The starting design is a nanobody, modelled against the helices of a head-tail connector protein from Pumilibacteraceae. The structures and binding effects described here may be believable, but all are computed and none is measured.

Target sequence: MISLQETKEFLRVDDDTEDALISSLIVTAKVLVEDVLRRPLADFDRIPEPIYQAMLIVTATLYEERQVSKDKSGVSVTDTLDMIRRMLFAYRKGAF

Starting nanobody, numbered sequentially along the chain: EVQLVESGGGLVQAGGSLRLSCVASGIILNDDILAWYRQPPGNERDWVATIVGSSGLYADSVKGRFTVSRDNAKNTLYLQMNSLEPEDTATYYCWDYRNDIWGQGTLVTVSS

Here is the predicted structure of the unmutated complex.
Amino acid sequence: MISLQETKEFLRVDDDTEDALISSLIVTAKVLVEDVLRRPLADFDRIPEPIYQAMLIVTATLYEERQVSKDKSGVSVTDTLDMIRRMLFAYRKGAF
Amino acid sequence: EVQLVESGGGLVQAGGSLRLSCVASGIILNDDILAWYRQPPGNERDWVATIVGSSGLYADSVKGRFTVSRDNAKNTLYLQMNSLEPEDTATYYCWDYRNDIWGQGTLVTVSS
């Protein structure tokens, strides 16, 4: 899937203190993206770049949205999933 | 003090059912993403199920047999496990996305 190291680079996280959290968020993002696709990522021999980017985007949204003290986040998980549904429409089960 | 406490594990014969509970204290679980994971003996922790709102999402190995749900009045996450198989033997953990908190686990042993 998306790697922990690449995800940390996307999030601009430099240390290892949140590795376990970020790994759990990667799993959560995969689950949400598979739900959007209505199919498992294992159906693809190679993960298409838009799906790979979607996983990074969802992971980043999860990372920022969970913090209790941030009231002014720009994008909610719901808004992100709506965008991902449109972005990945061509890859959904039954779209072809 | 945010805590998650799992319960409901035990010994059950193959084909049987168990319902696991995860009770939260110090937080309200409404509007949270919640998950069940399991760790088979001698193995790594594996994802089992996630609930988002009222919608359950499941690992392929448990689809059709397990149901995740929540009861907001009781601040409790549930995992209903039916048609249990020996491969379901594991310590089951609940996870709360918002606070990144794990419970201490409840052991499920499925004998043939």

The binder's CDR3 rests Trp95 on the target's Ser24 and Leu25, Tyr97 on Leu25, Leu62 and Arg66, and Asp100 on Leu21. Ile33 in CDR1 meets the target's Thr28, framework Trp47 covers Val27 and Val31, and Leu57 in CDR2 lies against Val31 and Asp35. Each step alters the parent sequence, meaning the best design so far.

Q: Would changing the binder's tyrosine 97 to glutamate loosen its grip?

A: Yes, the predicted grip loosens. Tyr97 packs against the target and hydrogen-bonds to the backbone of its Leu62, while the variant has no reliable placement. A charged side chain is probably a poor substitute for a ring beside two leucines.

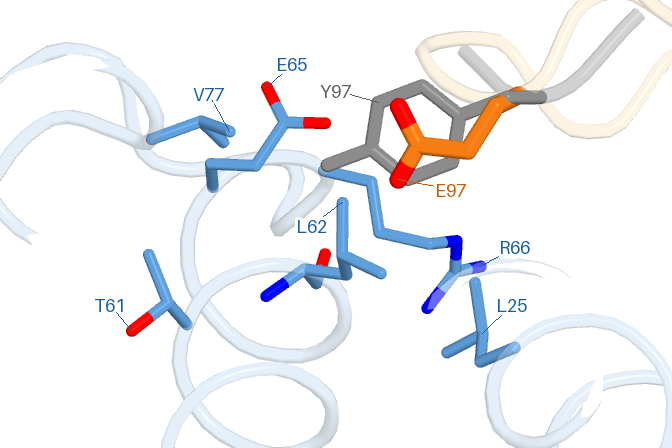
Tyrosine 97 to glutamate, with the old side chain gray, the new one orange, and target residues including Leu25, Leu62 and Arg66 blue. Throughout, dashed lines are the polar contacts of just the one model drawn; the text counts only contacts that most of the models share.

Q: What happens to predicted affinity on changing tryptophan 95 to phenylalanine?

A: It falls sharply, and the pose becomes uncertain. Phenylalanine is still aromatic, but its smaller ring may cover too little of the target's Ser24 and Leu25.

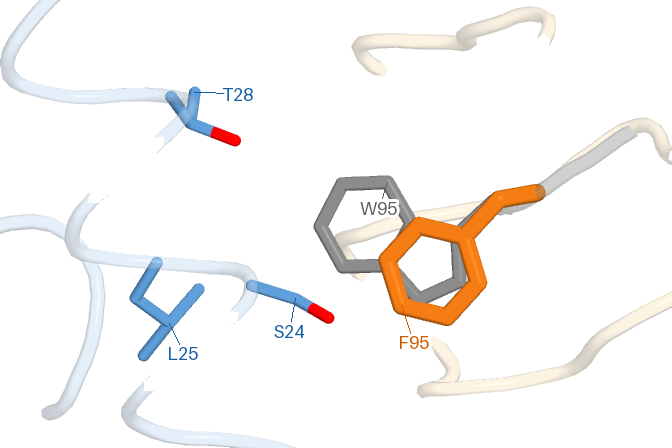
Tryptophan 95 to phenylalanine, laid onto the parent's pose near target Ser24 and Leu25.

Q: Is tyrosine 97 to phenylalanine worth pursuing?

A: No, it is predicted to bind worse, with no dependable pose. Only a hydroxyl is removed, which suggests that the hydrogen bond to the target's Leu62 backbone matters alongside the ring.

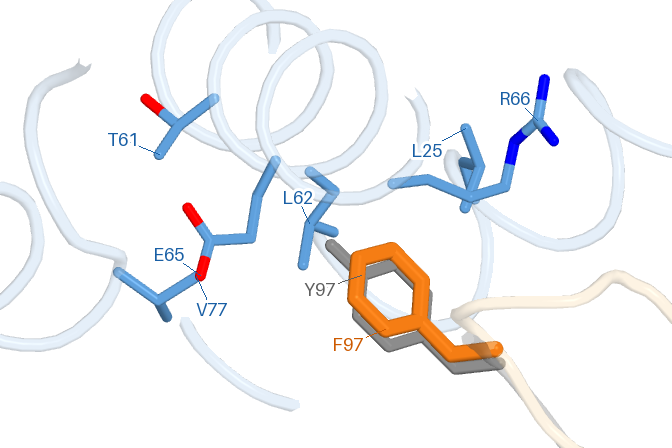
Tyrosine 97 to phenylalanine beside target Leu25, Leu62 and Arg66.

Q: Would tryptophan 95 to serine, together with tyrosine 97 to tryptophan, beat the parent sequence?

A: Probably not; it is predicted to fall far short and has no settled placement. Serine removes the ring covering the target's Ser24 and Leu25, a plausible cost, but this step cannot separate the two changes.

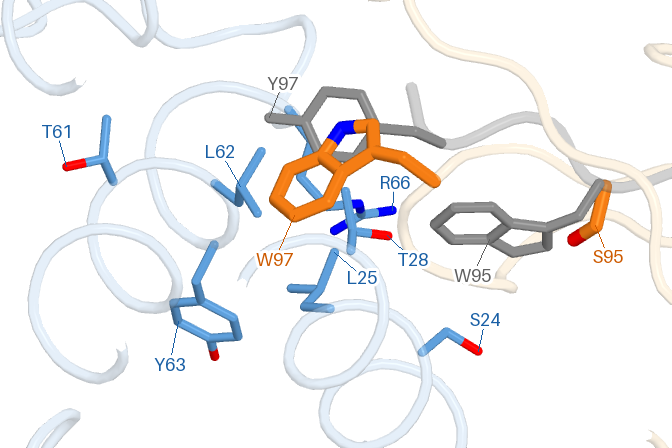
Tryptophan 95 to serine and tyrosine 97 to tryptophan, laid onto the parent's pose near target Ser24, Leu25 and Leu62.

Q: How about tryptophan 95 to aspartate with arginine 98 to tyrosine?

A: Probably not worth it, as predicted binding drops steeply and the pose is unclear. Aspartate would put a charge where a ring meets the target's Leu25, while Arg98 only grazes the target's Arg66. Either change could contribute.

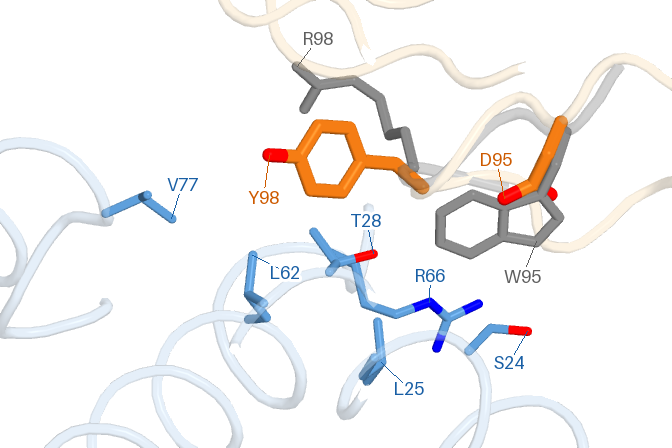
Tryptophan 95 to aspartate and arginine 98 to tyrosine, laid onto the parent's pose near target Leu25 and Arg66.

Q: Would aspartate 100 to tryptophan cost the binder its grip?

A: Yes, the modelled grip loosens greatly, leaving no trustworthy pose. Asp100 rests on the target's Leu21, which might seem to invite a hydrophobic partner, but there may be no room for one this large.

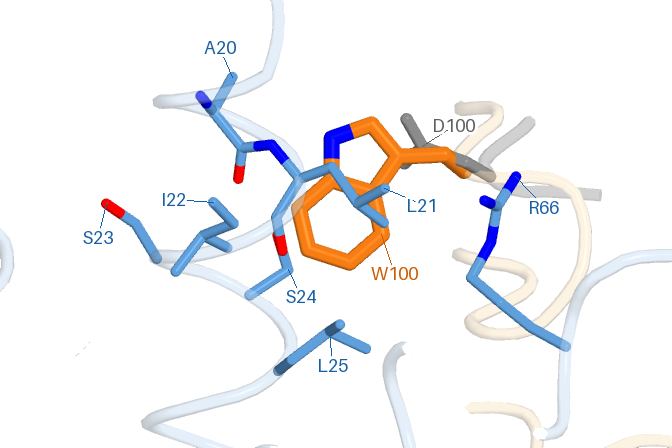
Aspartate 100 to tryptophan, laid onto the parent's pose near target Leu21 and Ser24.

Q: How does predicted affinity respond to threonine 50 to glutamate?

A: It drops a long way, and the binder cannot be placed with confidence. Thr50, in CDR2, just brushes the target's Val31. A longer, charged side chain may be hard to bury in the nonpolar patch shared with the binder's Trp47 and Leu57.

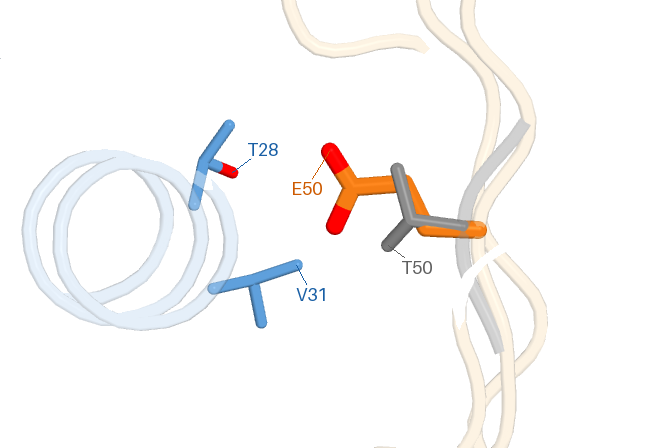
Threonine 50 to glutamate, laid onto the parent's pose near target Thr28 and Val31.

Q: Is arginine 98 to aspartate a change to pursue?

A: No, predicted binding is much worse, with no convincing pose. Arg98 has only a glancing contact with the target's Arg66, and an acid might be expected to suit that positive neighbour. The contacts do not explain the loss.

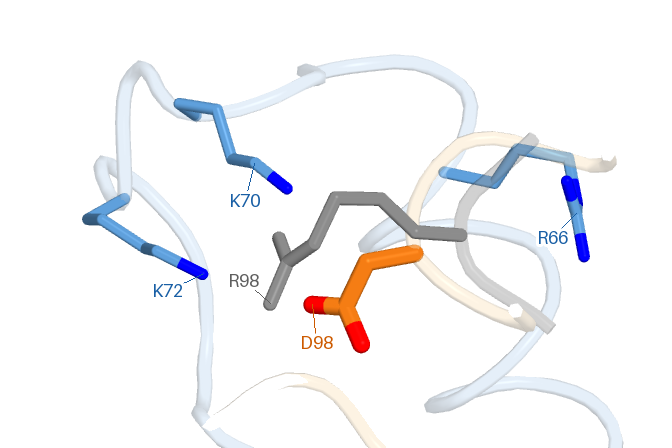
Arginine 98 to aspartate near target Arg66, Lys70 and Lys72.

Q: If built, would asparagine 99 to tyrosine outdo the parent sequence?

A: Probably not; the prediction puts it far behind, without a firm pose. Asn99 also only skims the target's Arg66, so lost contact explains little. The bulkier side chain may disturb the shape of CDR3.

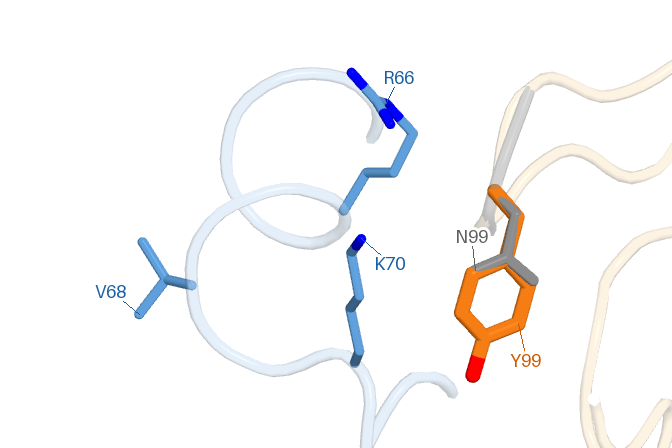
Asparagine 99 to tyrosine near target Arg66, Val68 and Lys70.

Q: What about tyrosine 97 to tryptophan on its own?

A: Probably worth it, since a gain in binding is predicted. Trp97 keeps the hydrogen bond to the target's Leu62 backbone and the packing on Leu62 and Arg66. It leaves Leu25 but reaches Glu65 and Val77, and its own backbone hydrogen-bonds to Arg66. A broader ring that still donates a hydrogen bond seems to suit this site, which points to serine 95 as the problem in the earlier pairing. This variant becomes the parent sequence.

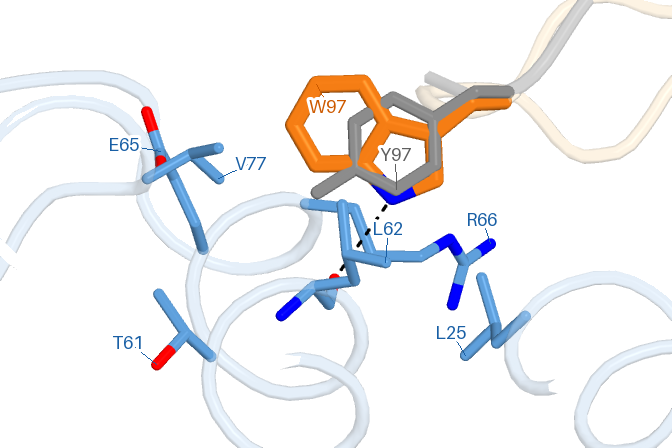
Tyrosine 97 to tryptophan among target Leu62, Glu65, Arg66 and Val77.

Q: Would tryptophan 97 to leucine weaken the hold?

A: Yes, the predicted hold is much weaker, and the binder shifts. Leu97 packs on the target's Leu25, Thr28 and Arg66 and retains the backbone bond to Arg66, but loses Leu62, Glu65 and Val77. Hydrophobicity alone appears insufficient here.

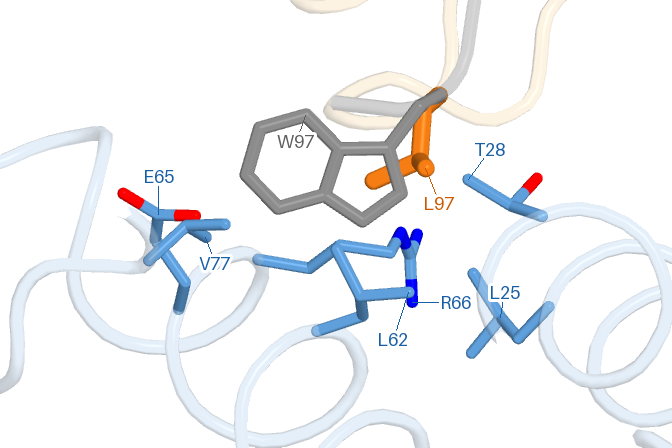
Tryptophan 97 to leucine near target Leu25, Thr28, Leu62 and Arg66.

Q: Where does predicted affinity go with tryptophan 95 to serine plus aspartate 100 to leucine?

A: Far down, with no reliable pose. Leucine looks a reasonable partner for the target's Leu21, but serine again strips away the ring over Ser24 and Leu25. The pairing leaves leucine's own effect unknown.

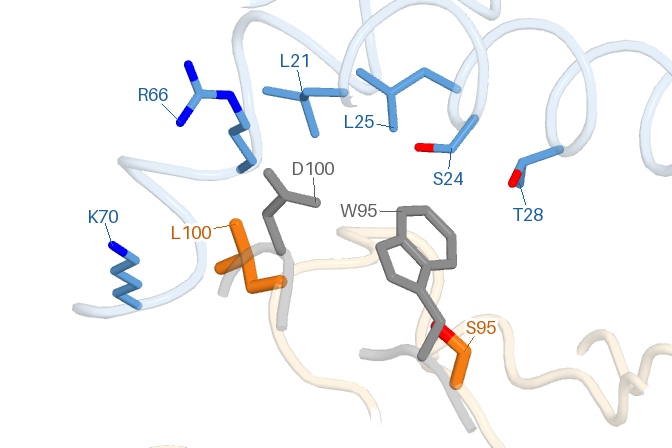
Tryptophan 95 to serine and aspartate 100 to leucine near target Leu21, Ser24 and Leu25.

Q: Does serine 55 to arginine deserve pursuing?

A: Yes, it is predicted to bind better. Ser55, in CDR2, has no lasting contact with the target, whereas arginine reaches the target's Asp35, packs against it and forms a salt bridge. The gain likely comes from adding a complementary charge at a previously unused position. The parent sequence takes on Arg55.

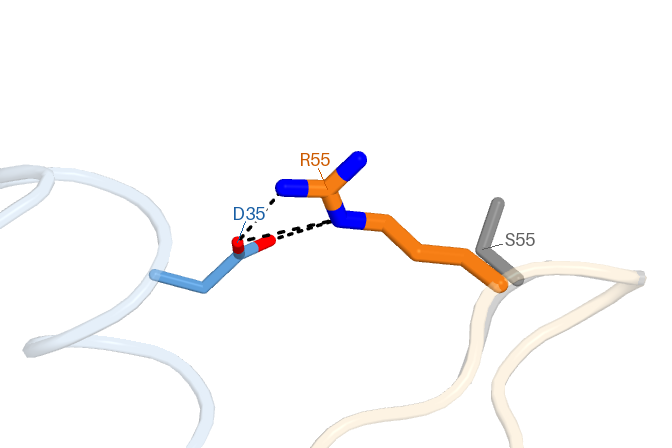
Serine 55 to arginine beside target Asp35.

Q: Would asparagine 30 to aspartate, combined with valine 52 to leucine, beat the parent sequence?

A: Most likely, yes; computed binding improves. In CDR1, Asn30 has no steady partner, while Asp30 just reaches the target's Lys70. In CDR2, Val52 brushes the target's Leu32, and the longer Leu52 brushes Leu81 too. Elsewhere, the binder's Ile33 gains packing on Val77, and its Arg98 comes close to the similarly charged Lys70. Charge matching and extra nonpolar contact could both help, but neither change is tested alone. Both join the parent sequence.

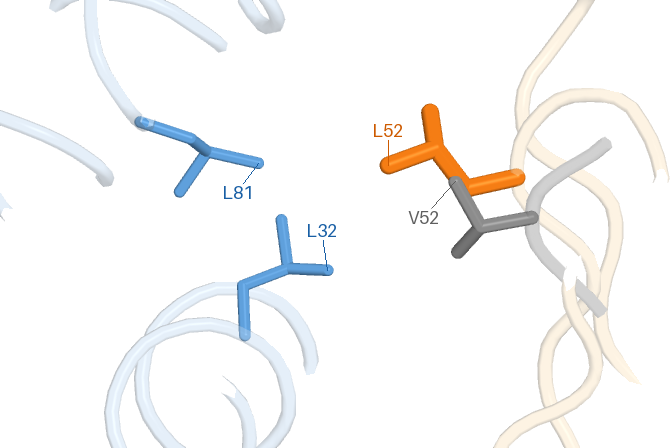
Valine 52 to leucine near target Leu32 and Leu81.

Q: Is there a case for tryptophan 97 to glutamate?

A: Probably not, as binding is predicted to fall. Glu97 packs on the target's Leu25 and Leu62 and keeps its backbone bond to Arg66, but loses the Leu62 hydrogen bond and the packing on Glu65, Arg66 and Val77. It also sits near the negative Glu65, where repulsion may add to the cost.

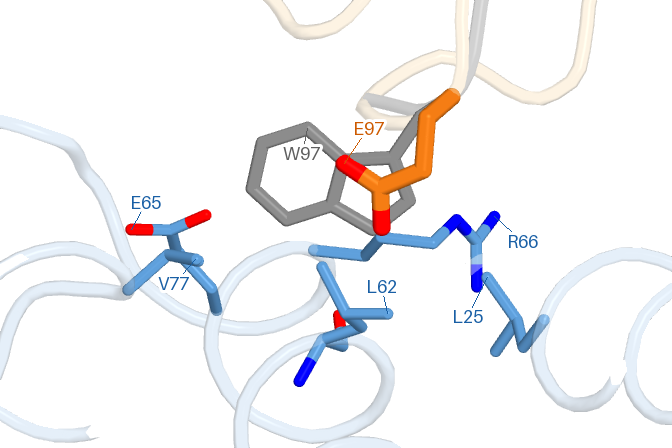
Tryptophan 97 to glutamate near target Leu25, Leu62, Glu65 and Arg66.

Q: Would leucine 57 to tyrosine make the binder lose grip?

A: Yes, the predicted grip slackens. Like leucine, tyrosine packs on the target's Val31 and Asp35, and it adds a hydrogen bond to Asp35. However, the binder's Ile33 moves from Val77 to Thr28, and its Arg98 loses a hydrogen bond to the target's Glu65 backbone. The larger ring may nudge the binder enough to outweigh the local gain.

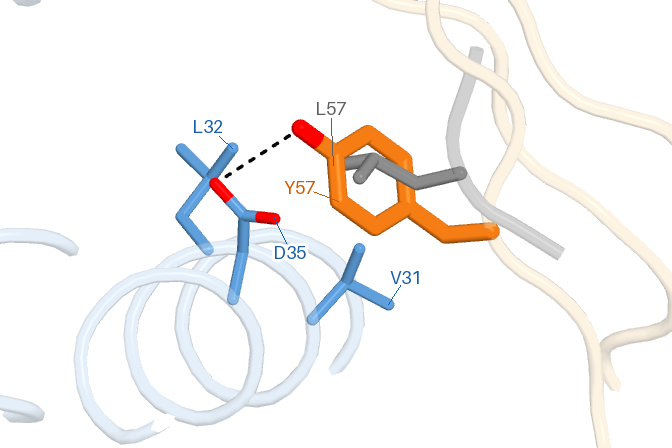
Leucine 57 to tyrosine beside target Val31, Leu32 and Asp35.

The best design overall carries asparagine 30 to aspartate, valine 52 to leucine, serine 55 to arginine and tyrosine 97 to tryptophan. It is predicted to bind far better than the start, though its modelled interface is only moderately confident.

Final sequence: EVQLVESGGGLVQAGGSLRLSCVASGIILDDDILAWYRQPPGNERDWVATILGSRGLYADSVKGRFTVSRDNAKNTLYLQMNSLEPEDTATYYCWDWRNDIWGQGTLVTVSS

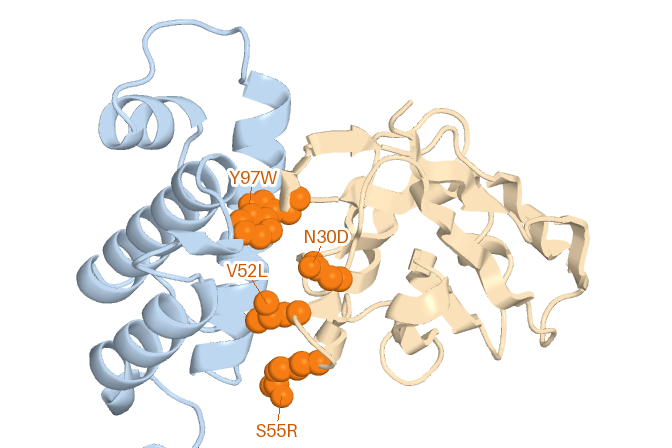
The whole final complex, with the target pale blue, the binder pale orange, and side chains that differ from the start as orange spheres.

For this target, the predictions favor two tryptophans in CDR3. The one at 95 covers the target's Ser24 and Leu25, and the one at 97 spans Leu62, Glu65, Arg66 and Val77 while donating a hydrogen bond to the Leu62 backbone. The binder's Ile33, Trp47 and Leu57 supply nonpolar packing on Val77, Val27 and Val31.

Around that core, the modelled interface pairs opposite charges: the binder's Arg55 with the target's Asp35, and its Asp32 with Lys70. Asp30 and Leu52 are favored as a pair. Arg98, which packs on the target's Arg66 and Lys70 and hydrogen-bonds to Glu65 and Arg66, looks worth keeping despite the nearby positive charges.

The predictions argue against shrinking either tryptophan, giving up the hydrogen-bond donor at 97, placing acids at 50, 97 or 98, or adding bulky rings at 57, 99 or 100. Even positions that hardly touch the target can be costly to change.